# Designing a minibinder for a Calditrichota glycosyltransferase

The target is a glycosyltransferase family 1 protein from Calditrichota.

Target sequence: MRKFNIVLANSGSDKQNFHAQCFREVVMVLKFGLEDLGFEVVCGNGLQKKCTNLILGYHFLKGKKLPPGYDCIIYQLEELDENGSLPLAVIETLRSPGAIVWDFSEQNIDFLAERGIEAVCKPIGFHPKMLRIQHRKEKDVDVLFYGSRNDRRLKILKELHGKFKLKPLFGVYGDERDHWIERSKIVVSIYYYETKYFDDVRMSYLLNNKVFTIVENTPHKKYEDFVVYADYDKIVETCEFYLQDDLHRNQTTDKSFKEFSQYPESEFLRKALSVSHLSSVPV

Starting binder sequence: MTLAERKEEADIFTLGLEAWAKNKEAGLSEKERQKLRDFADQMREIRRTKRTEFKLFSAMDQILAYAYMEVGVSAKQLFAEGKKEAAK

Predicted starting complex, target first:
Amino acid sequence: MRKFNIVLANSGSDKQNFHAQCFREVVMVLKFGLEDLGFEVVCGNGLQKKCTNLILGYHFLKGKKLPPGYDCIIYQLEELDENGSLPLAVIETLRSPGAIVWDFSEQNIDFLAERGIEAVCKPIGFHPKMLRIQHRKEKDVDVLFYGSRNDRRLKILKELHGKFKLKPLFGVYGDERDHWIERSKIVVSIYYYETKYFDDVRMSYLLNNKVFTIVENTPHKKYEDFVVYADYDKIVETCEFYLQDDLHRNQTTDKSFKEFSQYPESEFLRKALSVSHLSSVPV
Amino acid sequence: MTLAERKEEADIFTLGLEAWAKNKEAGLSEKERQKLRDFADQMREIRRTKRTEFKLFSAMDQILAYAYMEVGVSAKQLFAEGKKEAAK
């Protein structure tokens, strides 16, 4: 049976390591999904021989190639956009000889293909062991936002602040973020950039945990039948609509959770592993 | 960026918050002016107590977001005003 070593890359930068905290939840769902398939999984501090190394946070390696002699899958988890904040020189790590590249986003896969990098689609799925949010019966926050601050997001957040009990969290991840989710009726997802795609990293955790979410609309929707989308200019009124009817909001959440549970992480992993063995090419 | 460099930015934002609270042309209510003074006090407190650059950065971001949401003044405006005050 194949053994996996999940490695969260670390550049030593405190800022980048703190931003990598969202990947720790991705590490956990990968581990649980691989174990469901019968694989042995460890979470090591570096590459290991005699296993398949599954690497998260590659961009912290700043474009450096991986050392030879290891079986590696690099899981690309960043939004890729020529106008974004990620220096595109970091994708050179994805060209490491012999490495397999996974990405959760078809938009990212197209972006990489235009630049000569092949990637296998591996979306982030459901797992029952990822149920970590203990929702309060009494919610004292109407709308929660968490993420990075910019003017585009602040415009909407200011409007929400004027109407509702808003909690904005900037640079807050992990257990502290989760405590606020437990207190909140709605989580709102607003894109940082005008180029908009479904954020599997954020959304898979929220869907897995029965969190009612309003997602800013995008031409690249996923799960259209059970995710609530709102155009940028309609986010505030959509929040108002769902705040006025607890029963409808809760029924919508229950449907979203049930539907997302039909996309188990183990099935996404099975498909990606199958395709990855068919793509072995020396480089 | 170092913690020391981030502390310098916090000092500039503090000056900007205080100057903006005194700005007669800004059209601010006394409640809004008091909020700006409170934010300046908060900026001083986090400058003194946060032990890493990132913890200070994160706490500064929270204050600046509330300044925008409650008073309407942007971080860019506050920093520009703080730079003017520091040059005096």

All structures and binding effects here come from computer models of the interface, and none has been measured.

## Binder helices 3 and 1

Q: Does Met69Asn favour or disfavour binding to the target?

A: It is predicted to disfavour binding, so the starting design remains the template, the best design so far. Met69, on binder helix 3, rests against the target's Leu157, Lys158 and His161. With asparagine, the binder cannot be placed reliably. A short, polar side chain probably cannot replace methionine's long, greasy reach.

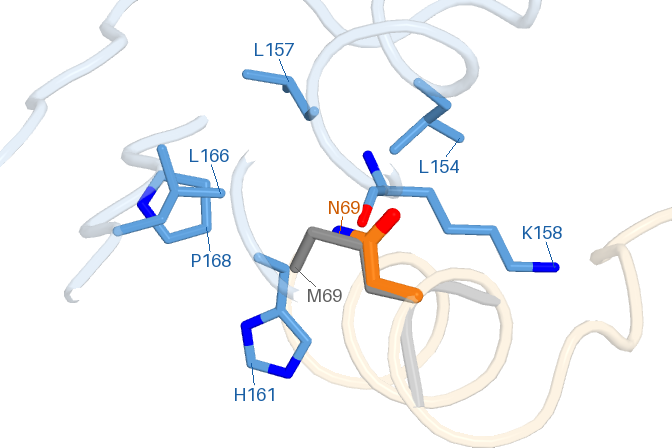
Met69Asn overlaid on the template's pose, with the old side chain gray, the new one orange, and target residues including Leu157, Lys158 and His161 blue. Only one of the repeated predictions is pictured each time, with dashes for its possible hydrogen bonds; some don't hold up in repeat predictions, and the text doesn't count them.

Q: Consider Arg6Asn. Does it raise, lower or preserve binding?

A: It lowers predicted binding. Arg6, on helix 1, has no consistent contact with the target, yet the mutant's docking is uncertain. The contacts offer no explanation.

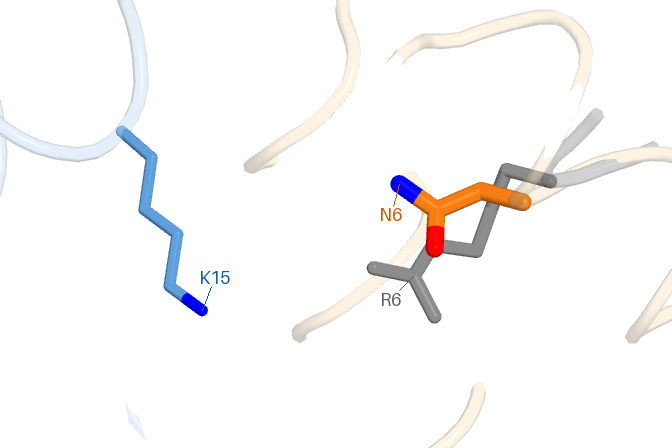
Arg6Asn, shown with the target's Lys15.

Q: What happens to binding in the Tyr68Arg mutant?

A: It is expected to go down. Tyr68, on helix 3, lies against the target's Leu154 and Lys158, and with arginine no dependable arrangement emerges. The ring presumably suits the leucine and the lysine's hydrocarbon stem better than a charged group does.

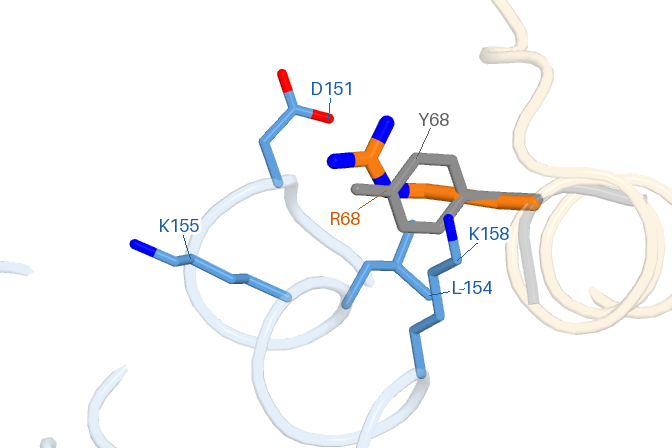
Tyr68Arg overlaid on the template's pose, with target residues Asp151, Leu154, Lys155 and Lys158.

Q: Is Glu70Ile bad news for binding?

A: Yes, the prediction is bad news. Glu70, on helix 3, touches the target's His161 and forms a hydrogen bond with it. Isoleucine's side chain cannot make that bond, which may be why the mutant has no clear docking position.

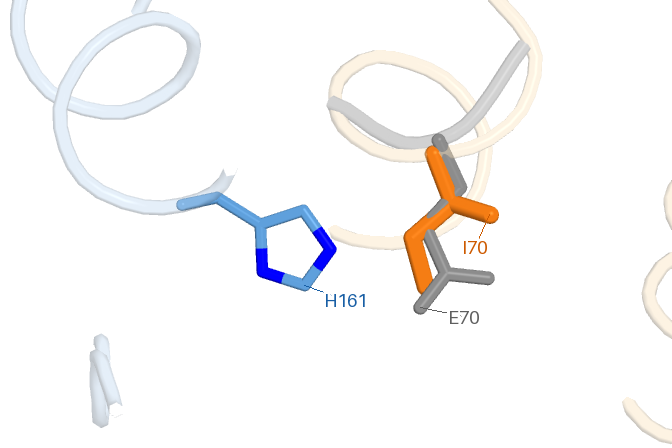
Glu70Ile, shown with the target's His161.

## Binder helices 4, 2 and 1

Q: How would Ala75Trp change the binder's engagement with the target?

A: It weakens the modelled engagement. Ala75, on helix 4, only grazes the target's Arg149, and tryptophan leaves the binder's placement in doubt. There may be too little room for a large ring.

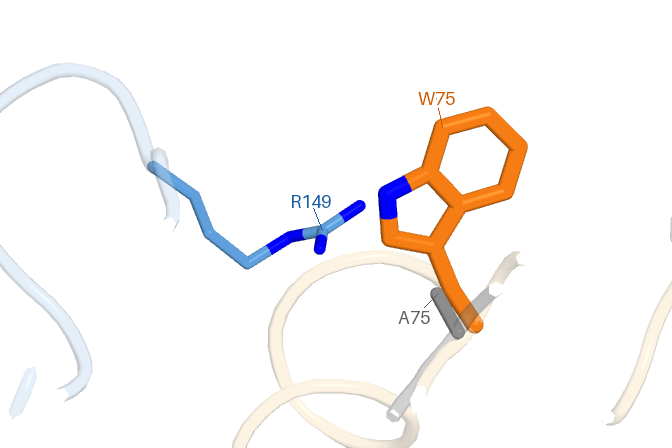
Ala75Trp, shown with the target's Arg149.

Q: Does Lys31Glu favour or disfavour binding?

A: It favours binding in the prediction, and this mutant becomes the template. Neither residue at this helix 2 position keeps contact with the target. Any benefit is presumably indirect, perhaps through the binder's overall charge.

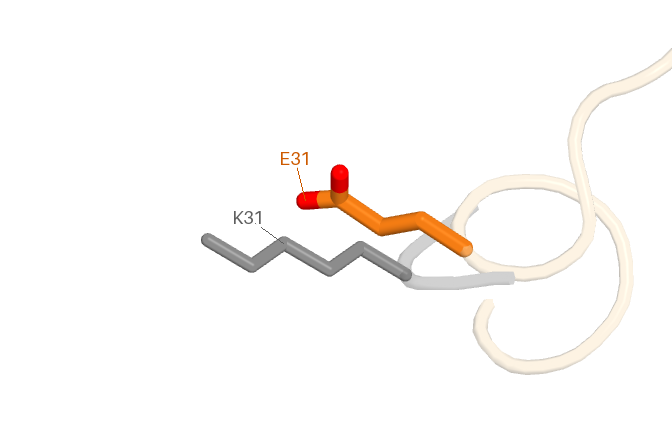
Lys31Glu, with no target residue near enough to draw.

Q: Consider Lys76Glu. Is binding raised, lowered or preserved?

A: Predicted binding rises greatly, and the template now carries both Lys31Glu and Lys76Glu. Lys76, on helix 4, has no lasting target contact, while glutamate sits near the target's Asp151. Like charges repel, so this pairing does not explain the gain. Possibly a negative charge suits the wider surface, which includes the target's Arg149, Lys155 and Lys158.

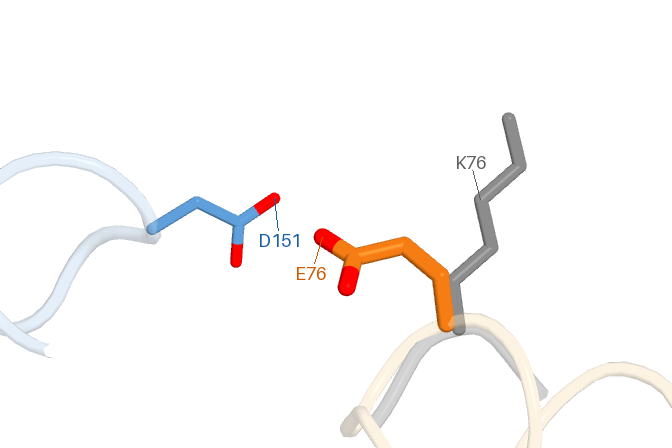
Lys76Glu, shown with the target's Asp151.

Q: What happens to binding with Lys22Ala?

A: It is expected to stay about the same, and the template is kept. Neither lysine nor alanine at this helix 1 site engages the target steadily. Removing a positive charge is evidently not always enough to help.

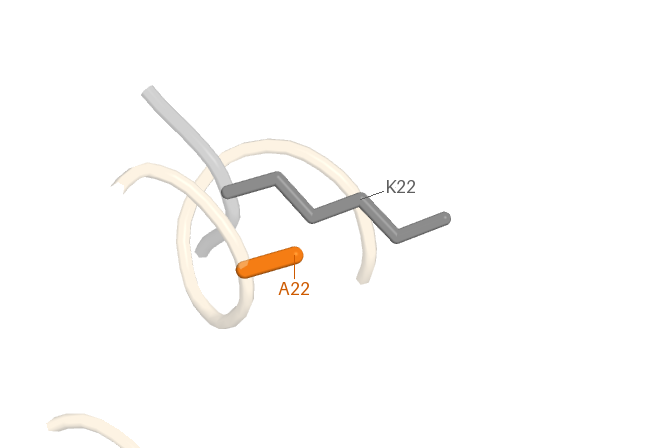
Lys22Ala, with no target residue within drawing range.

## Around the target's Arg149 and Asp151

Q: May I ask whether Asp61Gly is bad news for binding?

A: Yes, very bad news, by the prediction. Asp61, on helix 3, forms a salt bridge with the target's Arg149 and presses against both it and Phe170. Glycine hardly reaches either, and the binder's Ser58 also loses its hydrogen bond to the Phe170 backbone. The missing charge pair probably matters, and glycine may also loosen the helix.

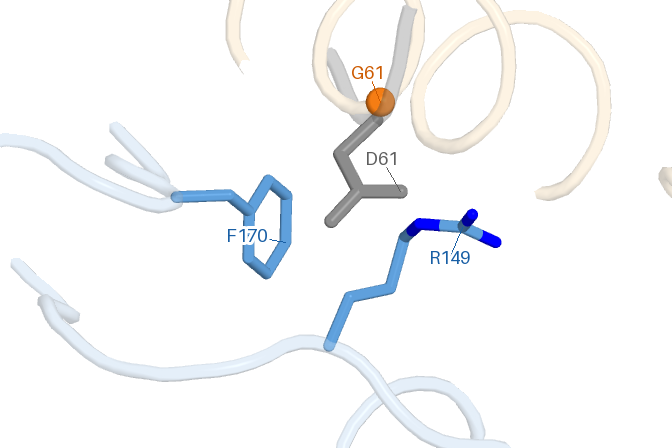
Asp61Gly, shown with the target's Arg149 and Phe170.

Q: How would Ala75Tyr change engagement?

A: It is predicted to weaken it. Where alanine just brushes the target's Arg149, tyrosine leans on it and adds a hydrogen bond, so the added contacts do not account for the outcome. Taken with the tryptophan mutant, this suggests that bulk is unwelcome here.

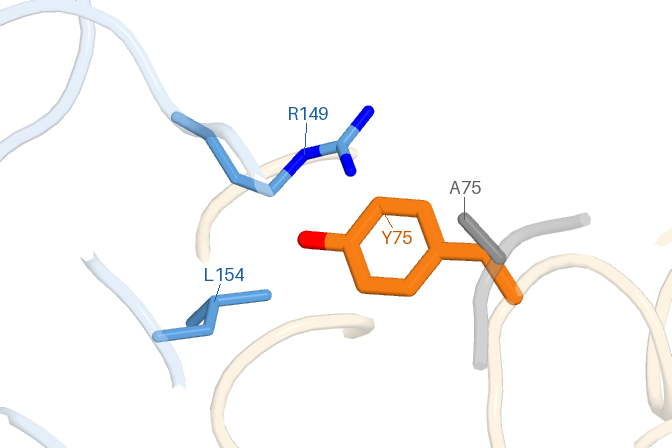
Ala75Tyr, shown with the target's Arg149 and Leu154.

Q: Does Glu76Arg favour or disfavour binding?

A: It strongly disfavours computed binding. Arginine replaces the like charge near the target's Asp151 with an opposite one, yet the model no longer settles on a position for the binder. Glutamate outperforms both lysine and arginine here, so the broader charge environment may count for more than one neighbour.

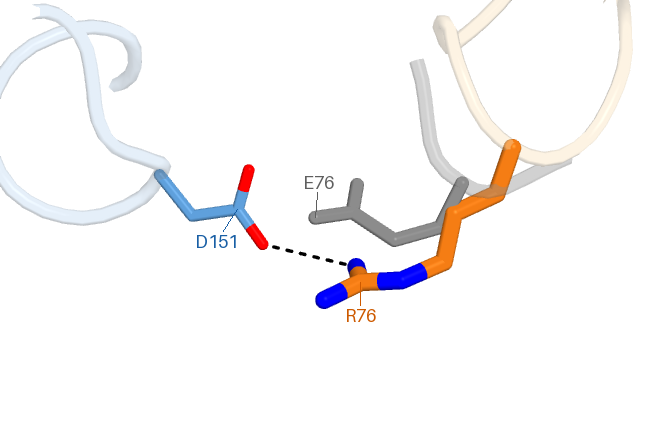
Glu76Arg, shown with the target's Asp151.

## Along binder helix 3

Q: Consider Phe57Lys. Does it raise, lower or preserve binding?

A: It raises predicted binding by a large margin and joins the two glutamate substitutions in the template. Neither phenylalanine nor lysine holds a contact with the target, but the binder's Met69 now also reaches the target's Leu166. The helix may sit slightly differently, though the cause is unclear. Since this substitution adds positive charge, overall charge cannot be the whole story.

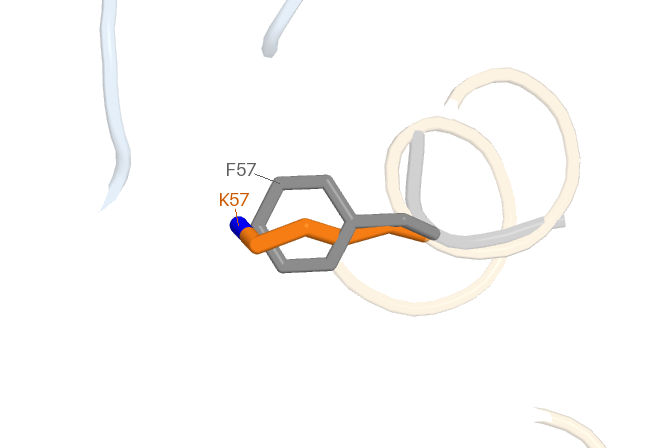
Phe57Lys, with no target residue close enough to show.

Q: What happens to binding in the Ser58Val mutant?

A: It is expected to fall sharply. Serine forms a hydrogen bond to the target's Phe170 backbone, whereas valine, lacking a hydroxyl, rests against Gly171. The binder's Thr52 and Phe54 gain contacts with the target's Asp14 and Lys15, respectively. Meanwhile, the binder's Asp61 loses touch with Phe170, Met69 leaves Leu166, and Glu70 loses its hydrogen bond to His161. The serine seems to keep the whole helix aligned.

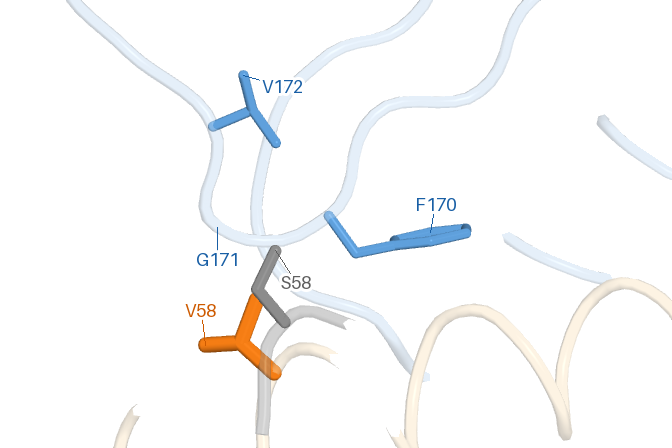
Ser58Val, shown with the target's Phe170, Gly171 and Val172.

Q: Would Tyr68Glu be bad news for binding?

A: Yes, the modelled loss is large. Glutamate keeps tyrosine's contact with the target's Leu154 but gives up Lys158 and brings a like charge near Asp151. The binder's Met69 also slips off the target's Leu166. Both charges have now fared worse here, suggesting a need for a broad, uncharged side chain.

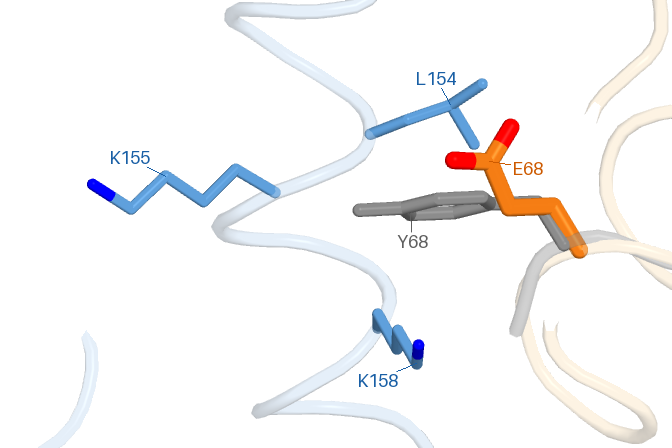
Tyr68Glu, shown with the target's Leu154, Lys155 and Lys158.

Q: How would Phe54His change engagement?

A: It leaves predicted engagement essentially unchanged, so the template stands. In this template, Phe54 only skims the target's Phe18. Histidine sits against Phe18 and Gly171 and forms a hydrogen bond to the Gly171 backbone. These extra contacts may count for little at the edge of the interface.

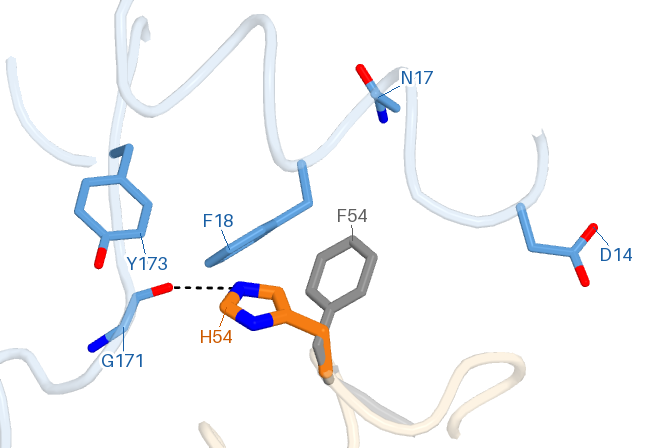
Phe54His, shown with target residues including Phe18 and Gly171.

Q: Does Phe54Leu favour or disfavour binding?

A: It does neither to any real degree in the prediction, and phenylalanine stays. Leucine trades a glancing touch on the target's Phe18 for closer contact with Phe18 and Asp14. The position appears to tolerate aromatic, polar and aliphatic side chains.

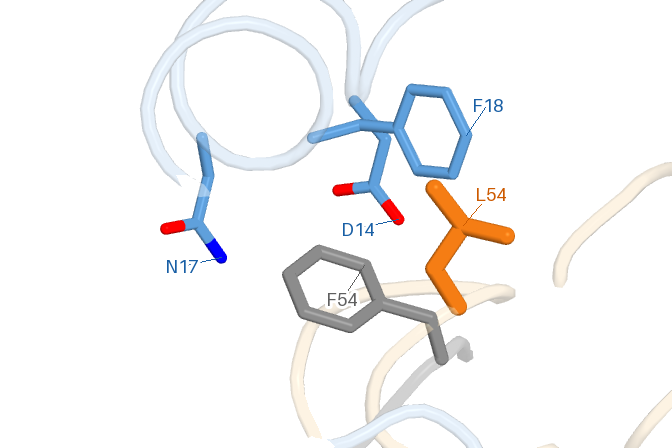
Phe54Leu, shown with the target's Asp14, Asn17 and Phe18.

## What the target wants from a binder

The best design combines Lys31Glu, Phe57Lys and Lys76Glu. It has a confidently modelled interface and is predicted to bind far better than the starting design.

Final binder sequence: MTLAERKEEADIFTLGLEAWAKNKEAGLSEEERQKLRDFADQMREIRRTKRTEFKLKSAMDQILAYAYMEVGVSAEQLFAEGKKEAAK

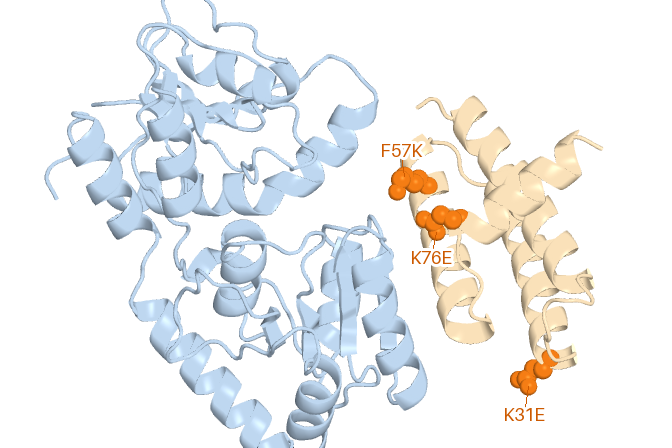
The final complex, with the target pale blue, the binder pale orange, and side chains that differ from the start as orange spheres.

The predictions favour an interface carried by binder helix 3. Its polar anchors are a small hydroxyl at Ser58 for the target's Phe170 backbone, an acid at Asp61 for Arg149, and a hydrogen-bonding side chain at Glu70 for His161. The binder's Tyr68 supplies a ring against the target's Leu154 and Lys158, while Met69 extends a long, nonpolar chain to Leu157, Lys158, His161 and Leu166. The binder's Gln62, Leu64, Ala65 and Tyr66 also make contact, but their preferences are untested.

Beyond these anchors, the predictions favour glutamate at binder positions 31 and 76, lysine at 57, and keeping Arg6, although direct contacts explain none of these preferences. Positions 22 and 54 tolerate the substitutions tried. The predictions argue against stripping the polar anchors, a short polar residue at 69, either charge at 68, large rings at 75, and a positive charge at 76.